The binder, a nanobody, covers a patch of a luciferase domain-containing protein from Pseudomonadota where two helical stretches meet neighboring loops and a bit of strand. No measured affinities stand behind what follows: structures and outcomes alike are predictions.

Target: MNHLKNVLTDKLETMFGVQNLPSPVAGGSSLFFNGIEFAHFHNDFELDLKLTRKIISQQQLTHPTDSIFHPKRSANSQWIELRYENLEDVDKVVELVKLAIRQLPGSPPRTRK

Starting nanobody: QVQLQESGGGLVQAGGSLRLSCAASGSVSSIDGMGWYRQAPGKEREFVAAILGNGGLLYRDSVKGRFTISRDNAKNTVYLQMNSLKPEDTAVYYCAAEEFSDGDIGKYWGQGTQVTVSS

Here is the predicted structure of the unmutated complex.
């Protein structure tokens, strides 16, 4: 039973507009914000998250060199593989998702432009 | 600690309009976004609309073009203008406020206000 993934997904699904839905590609699940996929789970211990190169650099994140699913990911990618092995790691992933959500477009008000 | 108080629900005929209000009080400076969920009998609570701390607006697809969310920061109040109401919009509408903390997301809920749309 994957306790850490459940803790993580329960926290993330409290955010406005976030849904955890089955992934058609990887056999796992994906996170959507306002219908736009921004993350997906490869397994119970890894989340692939779309950020920006700027945030990845500012947060000093590096793609794991031993990645099974993305062994050749470019240093210029906007996607970063995040691993979580304890609750402290889960907290860090939650903070990174908050940053990811801020980079995604919201719908403008339905008013005259 | 944040308290949310909804108002504006009621009974309306299909095609009509209602405006919901939700006033936040207490530790309101910690709130990032505010929005609305709804729950019809026998169904799960579902997202309706939100206004985020960065000003972004989110709408459930089925309400886009009919519902408008807005916020009066001076009154710490969010509004949901609901136009062209349909019987399927019948539900208890809950105001929600989102609080970000280190490694977590908290959510505050109002008591809910009933919206009933008759044919």
């Amino acid at each position: 039973m994957n306790h850490l993934k459940n803790v993580l997904t329960d926290k993330l699904e409290t955010m406005f507009g976030v849904q955890n839905l089955p992934s058609p590609v990887a056999g796992g699940s994906s996170l959507f914000f306002n219908g736009i996929e921004f993350a997906h789970f490869h397994n119970d211990f890894e989340l692939d998250l779309k950020l920006t190169r700027k945030i990845i650099s500012q947060q000093q994140l590096t793609h794991p060199t031993d990645s099974i699913f993305h062994p050749k990911r470019s240093a210029n990618s906007q996607w970063i593989e995040l691993r979580y092995e304890n609750l402290e790691d889960v907290d860090k992933v939650v903070e990174l998702v908050k940053l990811a959500i801020r980079q995604l477009p919201g719908s403008p008000p339905r008013t005259r432009k | 600690q944040v308290q949310l108080q909804e108002s504006g629900g009621g009974l309306v005929q299909a095609g009509g309009s209602l405006r919901l209000s939700c006033a936040a009080s207490g530790s309101v400076s910690s709130i990032d976004g505010m929005g609305w969920y709804r729950q019809a009998p026998g169904k799960e609570r579902e997202f309706v609309a939100a206004i985020l701390g960065n000003g972004g607006l989110l709408y459930r697809d089925s309400v886009k073009g009919r519902f408008t969310i807005s916020r009066d920061n001076a009154k710490n109040t969010v509004y949901l203008q609901m136009n062209s109401l349909k019987p399927e919009d019948t539900a208890v509408y809950y105001c929600a406020a989102e609080e970000f903390s280190d490694g977590d997301i908290g959510k505050y809920w109002g008591q809910g206000t009933q919206v009933t749309v008759s044919s």

Numbering is sequential along each chain, not by an antibody scheme. At the start, the target's Phe16 is surrounded by the binder's Tyr37, Phe47, Ala50, Leu52, Leu58, Ala96 and Glu98, while CDR3 also reaches the target's Lys11, Thr14, Met15, Glu95 and Lys98. Each variant is built on and compared with the template, the best design so far.

## L58V+D104E

It seems that L58V+D104E, placed in the template, is very unfavorable to predicted binding. Leu58 in CDR2 lies against the target's Phe16, Phe33 and Asn34, and Asp104 in CDR3 forms a salt bridge with target Lys11. The variant cannot be placed reliably, so its contacts are unknown. Both changes look conservative, but valine branches nearer the backbone and glutamate holds its charge farther out; either could matter.

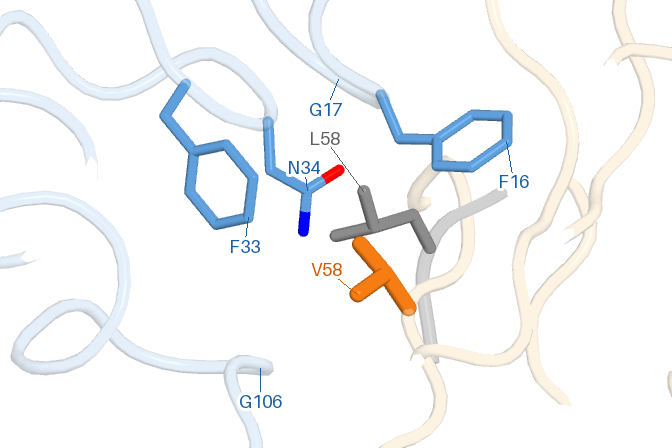
L58V near target Phe16, Phe33 and Asn34, with the old side chain gray, the new one orange and target residues blue. Each close-up shows one of several predicted models, with close polar atoms joined by dashes; only those that persist from model to model count as bonds in the text.

## G33M+L58I

Once G33M+L58I is introduced, the binder is predicted to bind far more loosely. Gly33 in CDR1 just grazes target Phe16, so methionine may not fit there. Isoleucine, like valine, puts a branch near the backbone at position 58. No dependable pose emerges to separate these explanations.

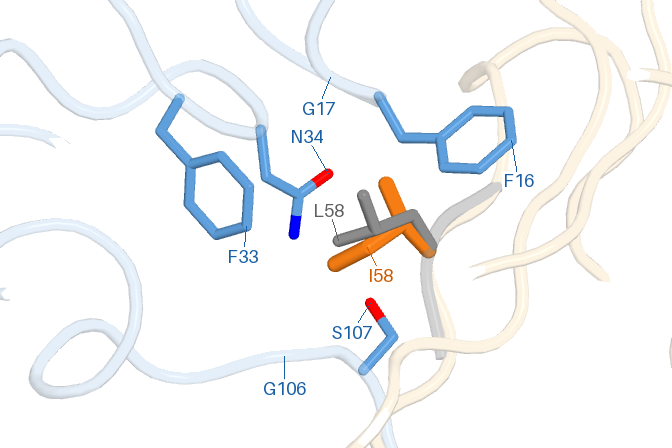
L58I, overlaid on the template's pose, beside target Phe16, Phe33 and Asn34.

## V28T+G56V

With V28T+G56V, the binder is expected to bind more tightly, and this becomes the template. Position 28 in CDR1 has no lasting target contact before or after. In CDR2, Gly56 brushes target Ser107, whereas Val56 brushes target Leu104 and Gly106.

The gains appear elsewhere: binder Tyr59 adds a backbone hydrogen bond to target Ser107, and binder Ile105 and Lys107 meet target Val94 and Phe16, respectively. Replacing a flexible glycine may steady CDR2, though neither change is tested alone.

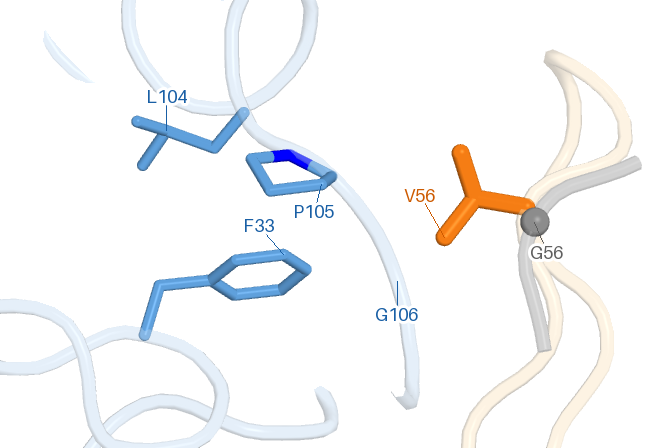
G56V beside target Phe33, Leu104, Pro105 and Gly106.

## F100W+D102P

In simulations of the complex, F100W+D102P is predicted to bind more favorably than the template, and both CDR3 changes carry forward. Phe100 rests on the target's Met15 and Lys98; the larger tryptophan keeps both and reaches target Arg102. Asp102 sits close to target Glu95, acid beside acid, while proline only skims Glu95 and Lys98. Broader packing and relief of charge repulsion could both contribute.

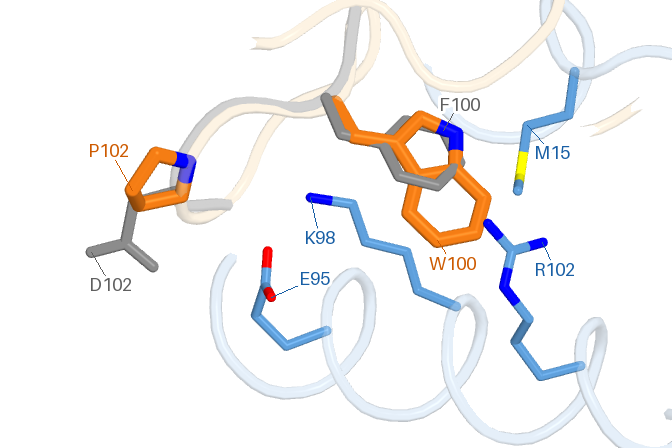
F100W+D102P with target Met15, Glu95, Lys98 and Arg102.

## L57R+L58N

L57R+L58N appears unfavorable to modelled binding, so the template stays. Leu57 in CDR2 makes a backbone-to-backbone hydrogen bond with target Ser107, which arginine only brushes. Asn58 keeps the target's Phe33 and Asn34 but loses Phe16. Binder Tyr59 also loses its bond to Ser107, and binder Asp104 its salt bridge, so the cost may be spread across the interface.

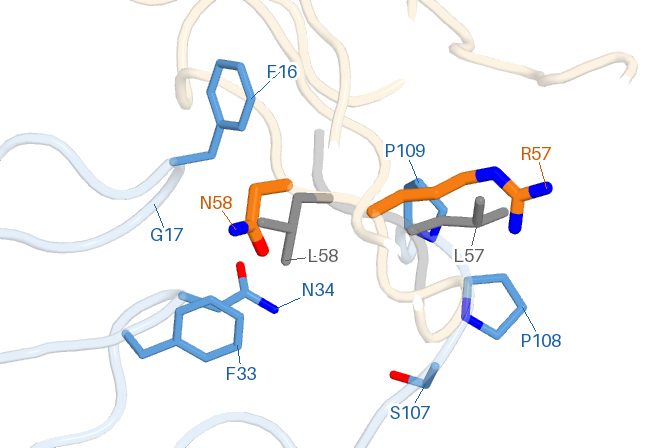
L57R+L58N near target Phe16, Phe33, Asn34 and Ser107.

## S101T+G103K

Once S101T+G103K is in place, the computed binding is much looser. In CDR3, the backbone of Gly103 hydrogen-bonds to the target's Lys11 and Glu95; lysine keeps only a faint touch on Glu95. The backbone bond at position 101 moves from target Lys98 to Arg102, and the binder shifts, losing the salt bridge between its Asp32 and that arginine. This turn may have little room for a side chain at 103.

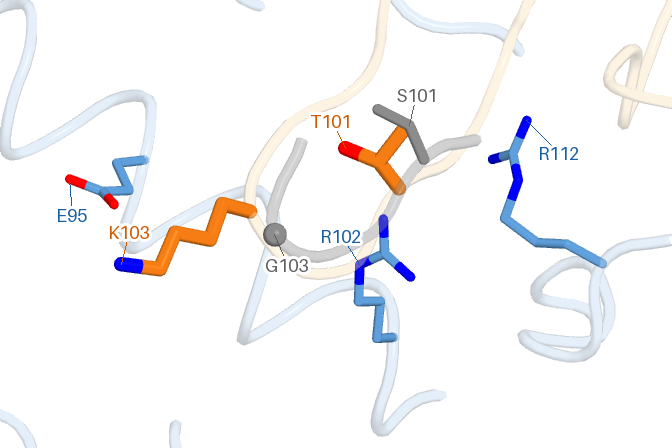
S101T+G103K, with the template overlaid on the variant's pose, near target Glu95, Arg102 and Arg112.

## G35L+P102Y

With G35L+P102Y, the binder is expected to bind far less tightly. Gly35 in CDR1 lightly touches target Phe16, as Pro102 does target Glu95 and Lys98. The variant has no trustworthy placement. Leucine might crowd the pocket around Phe16, or losing proline might loosen CDR3.

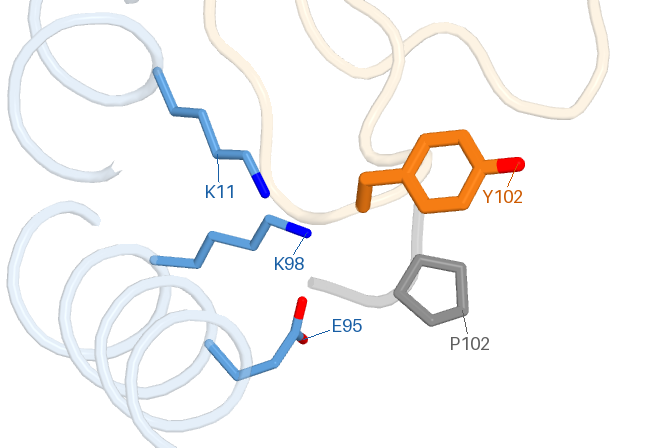
P102Y, overlaid on the template's pose, near target Lys11, Glu95 and Lys98.

## G33Y+D104P

In simulations, G33Y+D104P is predicted to bind much less favorably than the template. Asp104 offers its charge to target Lys11 and a backbone hydrogen bond to target Lys98. Proline removes the charge and constrains the backbone, while tyrosine at 33 adds bulk near target Phe16. Either could explain why no clear pose is found.

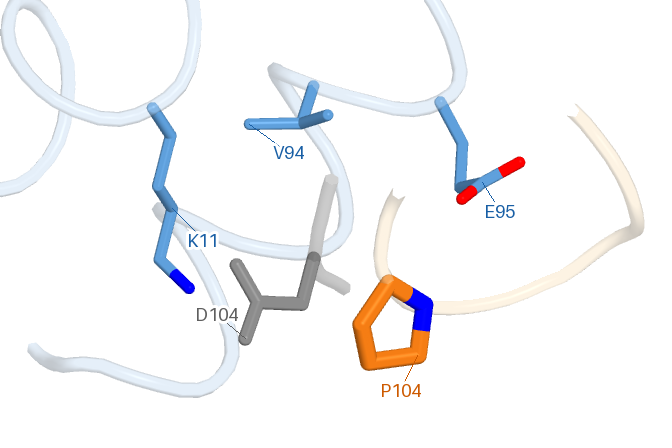
D104P beside target Lys11, Val94 and Glu95.

## G53V+I105R

It seems that G53V+I105R is strongly unfavorable to predicted binding. Gly53 in CDR2 grazes target Arg102, and Ile105 in CDR3 nestles among the target's Met15, Val94 and Lys98. The new contacts cannot be read reliably, but arginine would bring positive charge into a greasy site flanked by lysines. Valine at 53 may add its own cost.

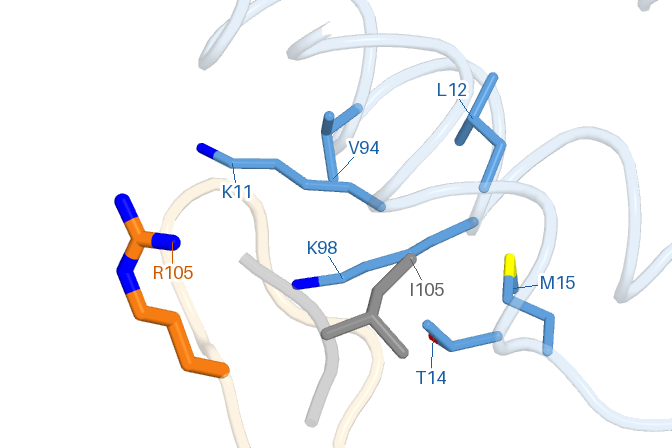
I105R, overlaid on the template's pose, among target Lys11, Met15, Val94 and Lys98.

## N54D+V56Y

Once N54D+V56Y is made, the modelled binder holds the target far more loosely. Locally, CDR2 looks richer: Asp54 turns asparagine's contact with target Arg102 into a salt bridge, and Tyr56 replaces valine's light touches with packing against Arg102 and a hydrogen bond to the backbone of target Leu104.

However, binder Leu52 leaves the target's Phe16 and Phe33, and binder Leu57 loses its bond to target Ser107. The new contacts may pull CDR2 away from more valuable ones.

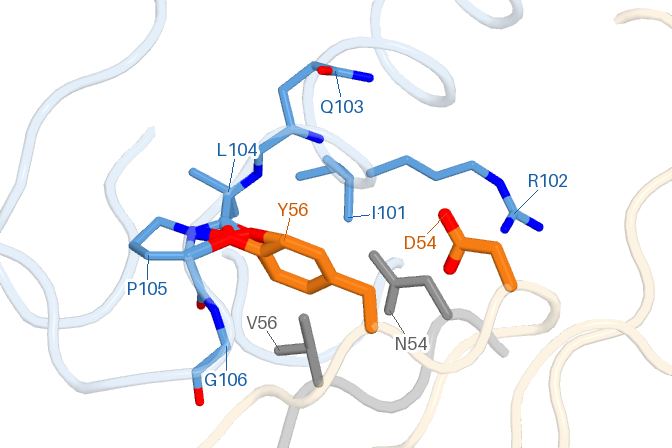
N54D+V56Y beside target Arg102, Leu104, Pro105 and Gly106.

## L52Y+I105R

With L52Y+I105R, much weaker binding is expected. Leu52 in CDR2 fits against the target's Phe16 and Phe33, where tyrosine may be too large. Arginine again replaces the hydrophobic Ile105, and again no pose is convincing. That casts suspicion on I105R without isolating it.

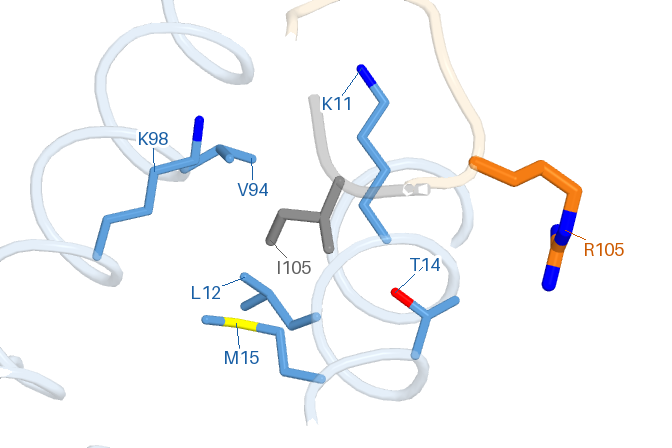
I105R, overlaid on the template's pose, near target Thr14, Met15, Val94 and Lys98.

## Y59T+G103K

In the simulated complex, Y59T+G103K has far less favorable computed binding than the template. Tyr59 in CDR2 touches and hydrogen-bonds to target Ser107, and Gly103 bonds to target Lys11 and Glu95; neither replacement holds a steady contact. As in the earlier G103K variant, the binder shifts and its Asp32 loses target Arg102, suggesting the lysine as a shared cause.

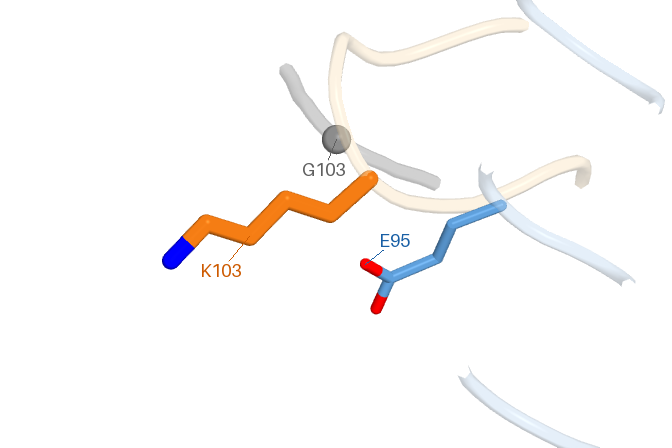
G103K, with the template overlaid on the variant's pose, near target Glu95.

## I105F+K107R

I105F+K107R appears very unfavorable to computed binding. Phe105 keeps isoleucine's partners and adds the target's Lys11, Leu12 and Thr14. Arg107, like lysine, bonds to the backbone of target Thr14 and touches Phe16. Yet binder Asp32 and Asn54 lose target Arg102, and binder Leu57 loses its bond to target Ser107. Extra bulk in CDR3 may disturb how the other loops sit.

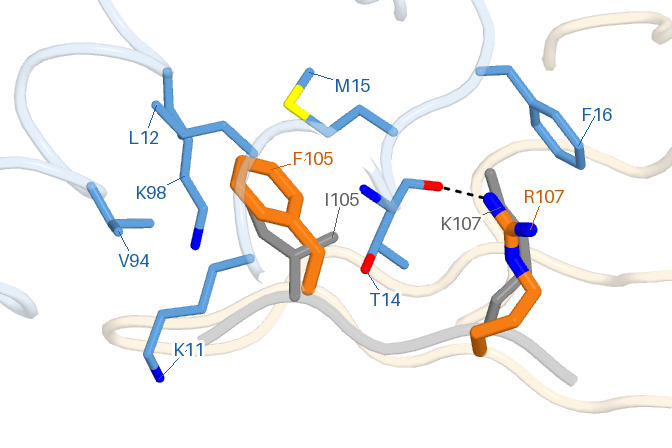
I105F+K107R among target Lys11, Thr14, Met15, Phe16 and Val94.

## A96V+G103E

Once A96V+G103E is introduced, predicted binding is far looser. Ala96, at the base of CDR3, touches target Phe16, which valine could crowd. Glutamate at 103 replaces the hydrogen-bonding glycine and would put an acid near target Glu95. Without a reliable pose, both remain guesses.

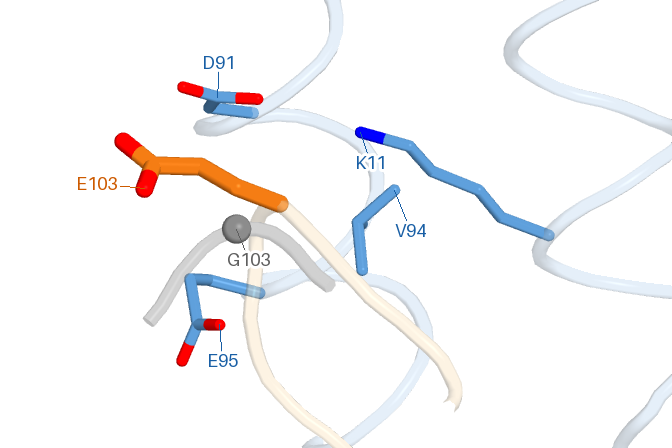
G103E, overlaid on the template's pose, near target Lys11, Asp91 and Glu95.

## L58A+S101L

With L58A+S101L, the binder is expected to bind about as tightly, and the template is kept. Leu101 preserves serine's backbone bond to target Lys98. Ala58 retains the target's Phe33 and Asn34 but not Phe16, and binder Leu52 loses both aromatic partners. New contacts, including binder Val56 with target Phe33 and binder Leu57 with target Asn34, may compensate. Loss of leucine alone therefore seems insufficient to explain the earlier results at 58.

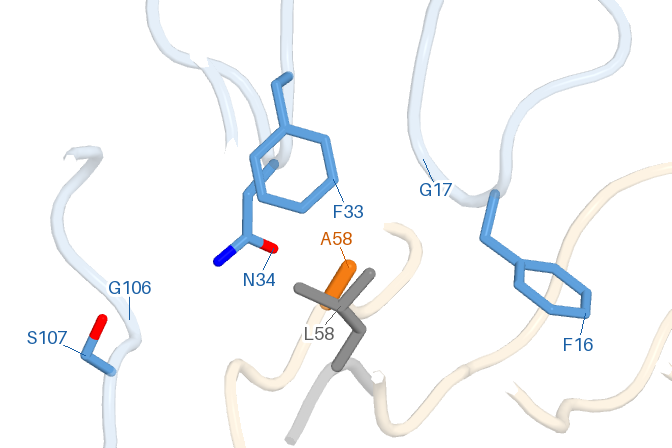
L58A near target Phe16, Phe33 and Asn34.

## M34Y+I105S

In simulations, M34Y+I105S is predicted to bind much less favorably than the template. Serine is probably too small and polar to replace Ile105 against the target's Met15, Val94 and Lys98. Met34 in CDR1 hardly touches target Phe16, but this position usually faces a nanobody's core, which tyrosine could disrupt. The model gives no dependable pose to decide between them.

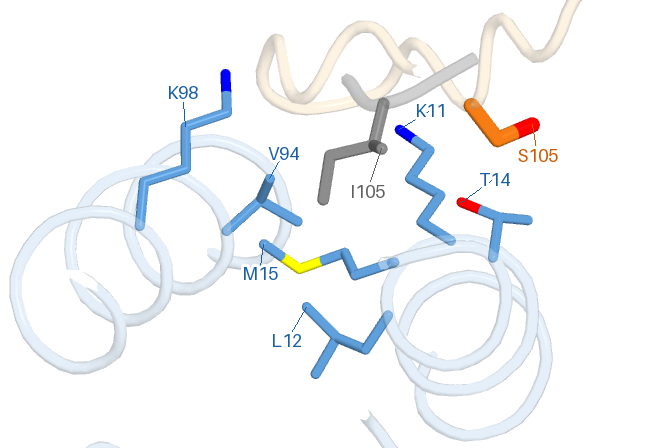
I105S, overlaid on the template's pose, among target Met15, Val94 and Lys98.

## What the target wants

The best design carries V28T+G56V+F100W+D102P and is predicted to bind far better than the start, with a confidently modelled interface.

Final nanobody: QVQLQESGGGLVQAGGSLRLSCAASGSTSSIDGMGWYRQAPGKEREFVAAILGNGVLLYRDSVKGRFTISRDNAKNTVYLQMNSLKPEDTAVYYCAAEEWSPGDIGKYWGQGTQVTVSS

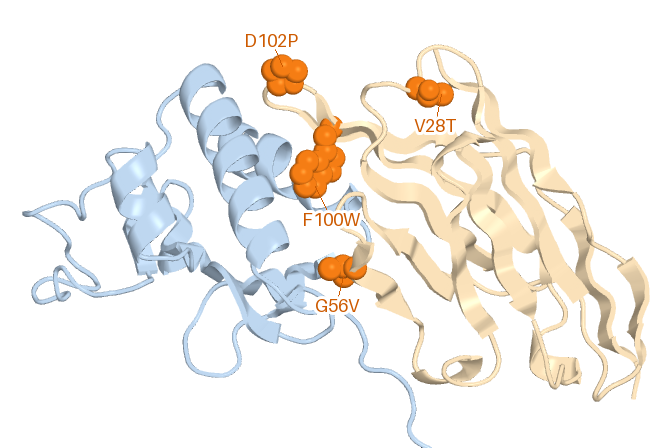
The whole final complex, target pale blue and binder pale orange, with side chains that differ from the start as orange spheres.

The predictions favor a largely hydrophobic pocket for target Phe16, lined by binder Tyr37, Phe47, Ala50, Leu52 and Ala96, with glycines kept at 33 and 35. Binder position 58 suits leucine and tolerates alanine, at least alongside S101L.

Against the helices, they favor a CDR3 with a broad aromatic at 100, proline over an acid at 102, glycine at 103, aspartate at 104 and a medium-sized hydrophobe at 105. They also favor a CDR2 with valine at 56 and backbone bonds from 57 and 59 to target Ser107, plus binder Asp32 paired with target Arg102.

Because the changes come in pairs, these preferences are inferences. The predictions argue against bulk around the pocket, long charged side chains at 103, polar or charged ones at 105, and extra local contacts gained at the expense of those on neighboring loops.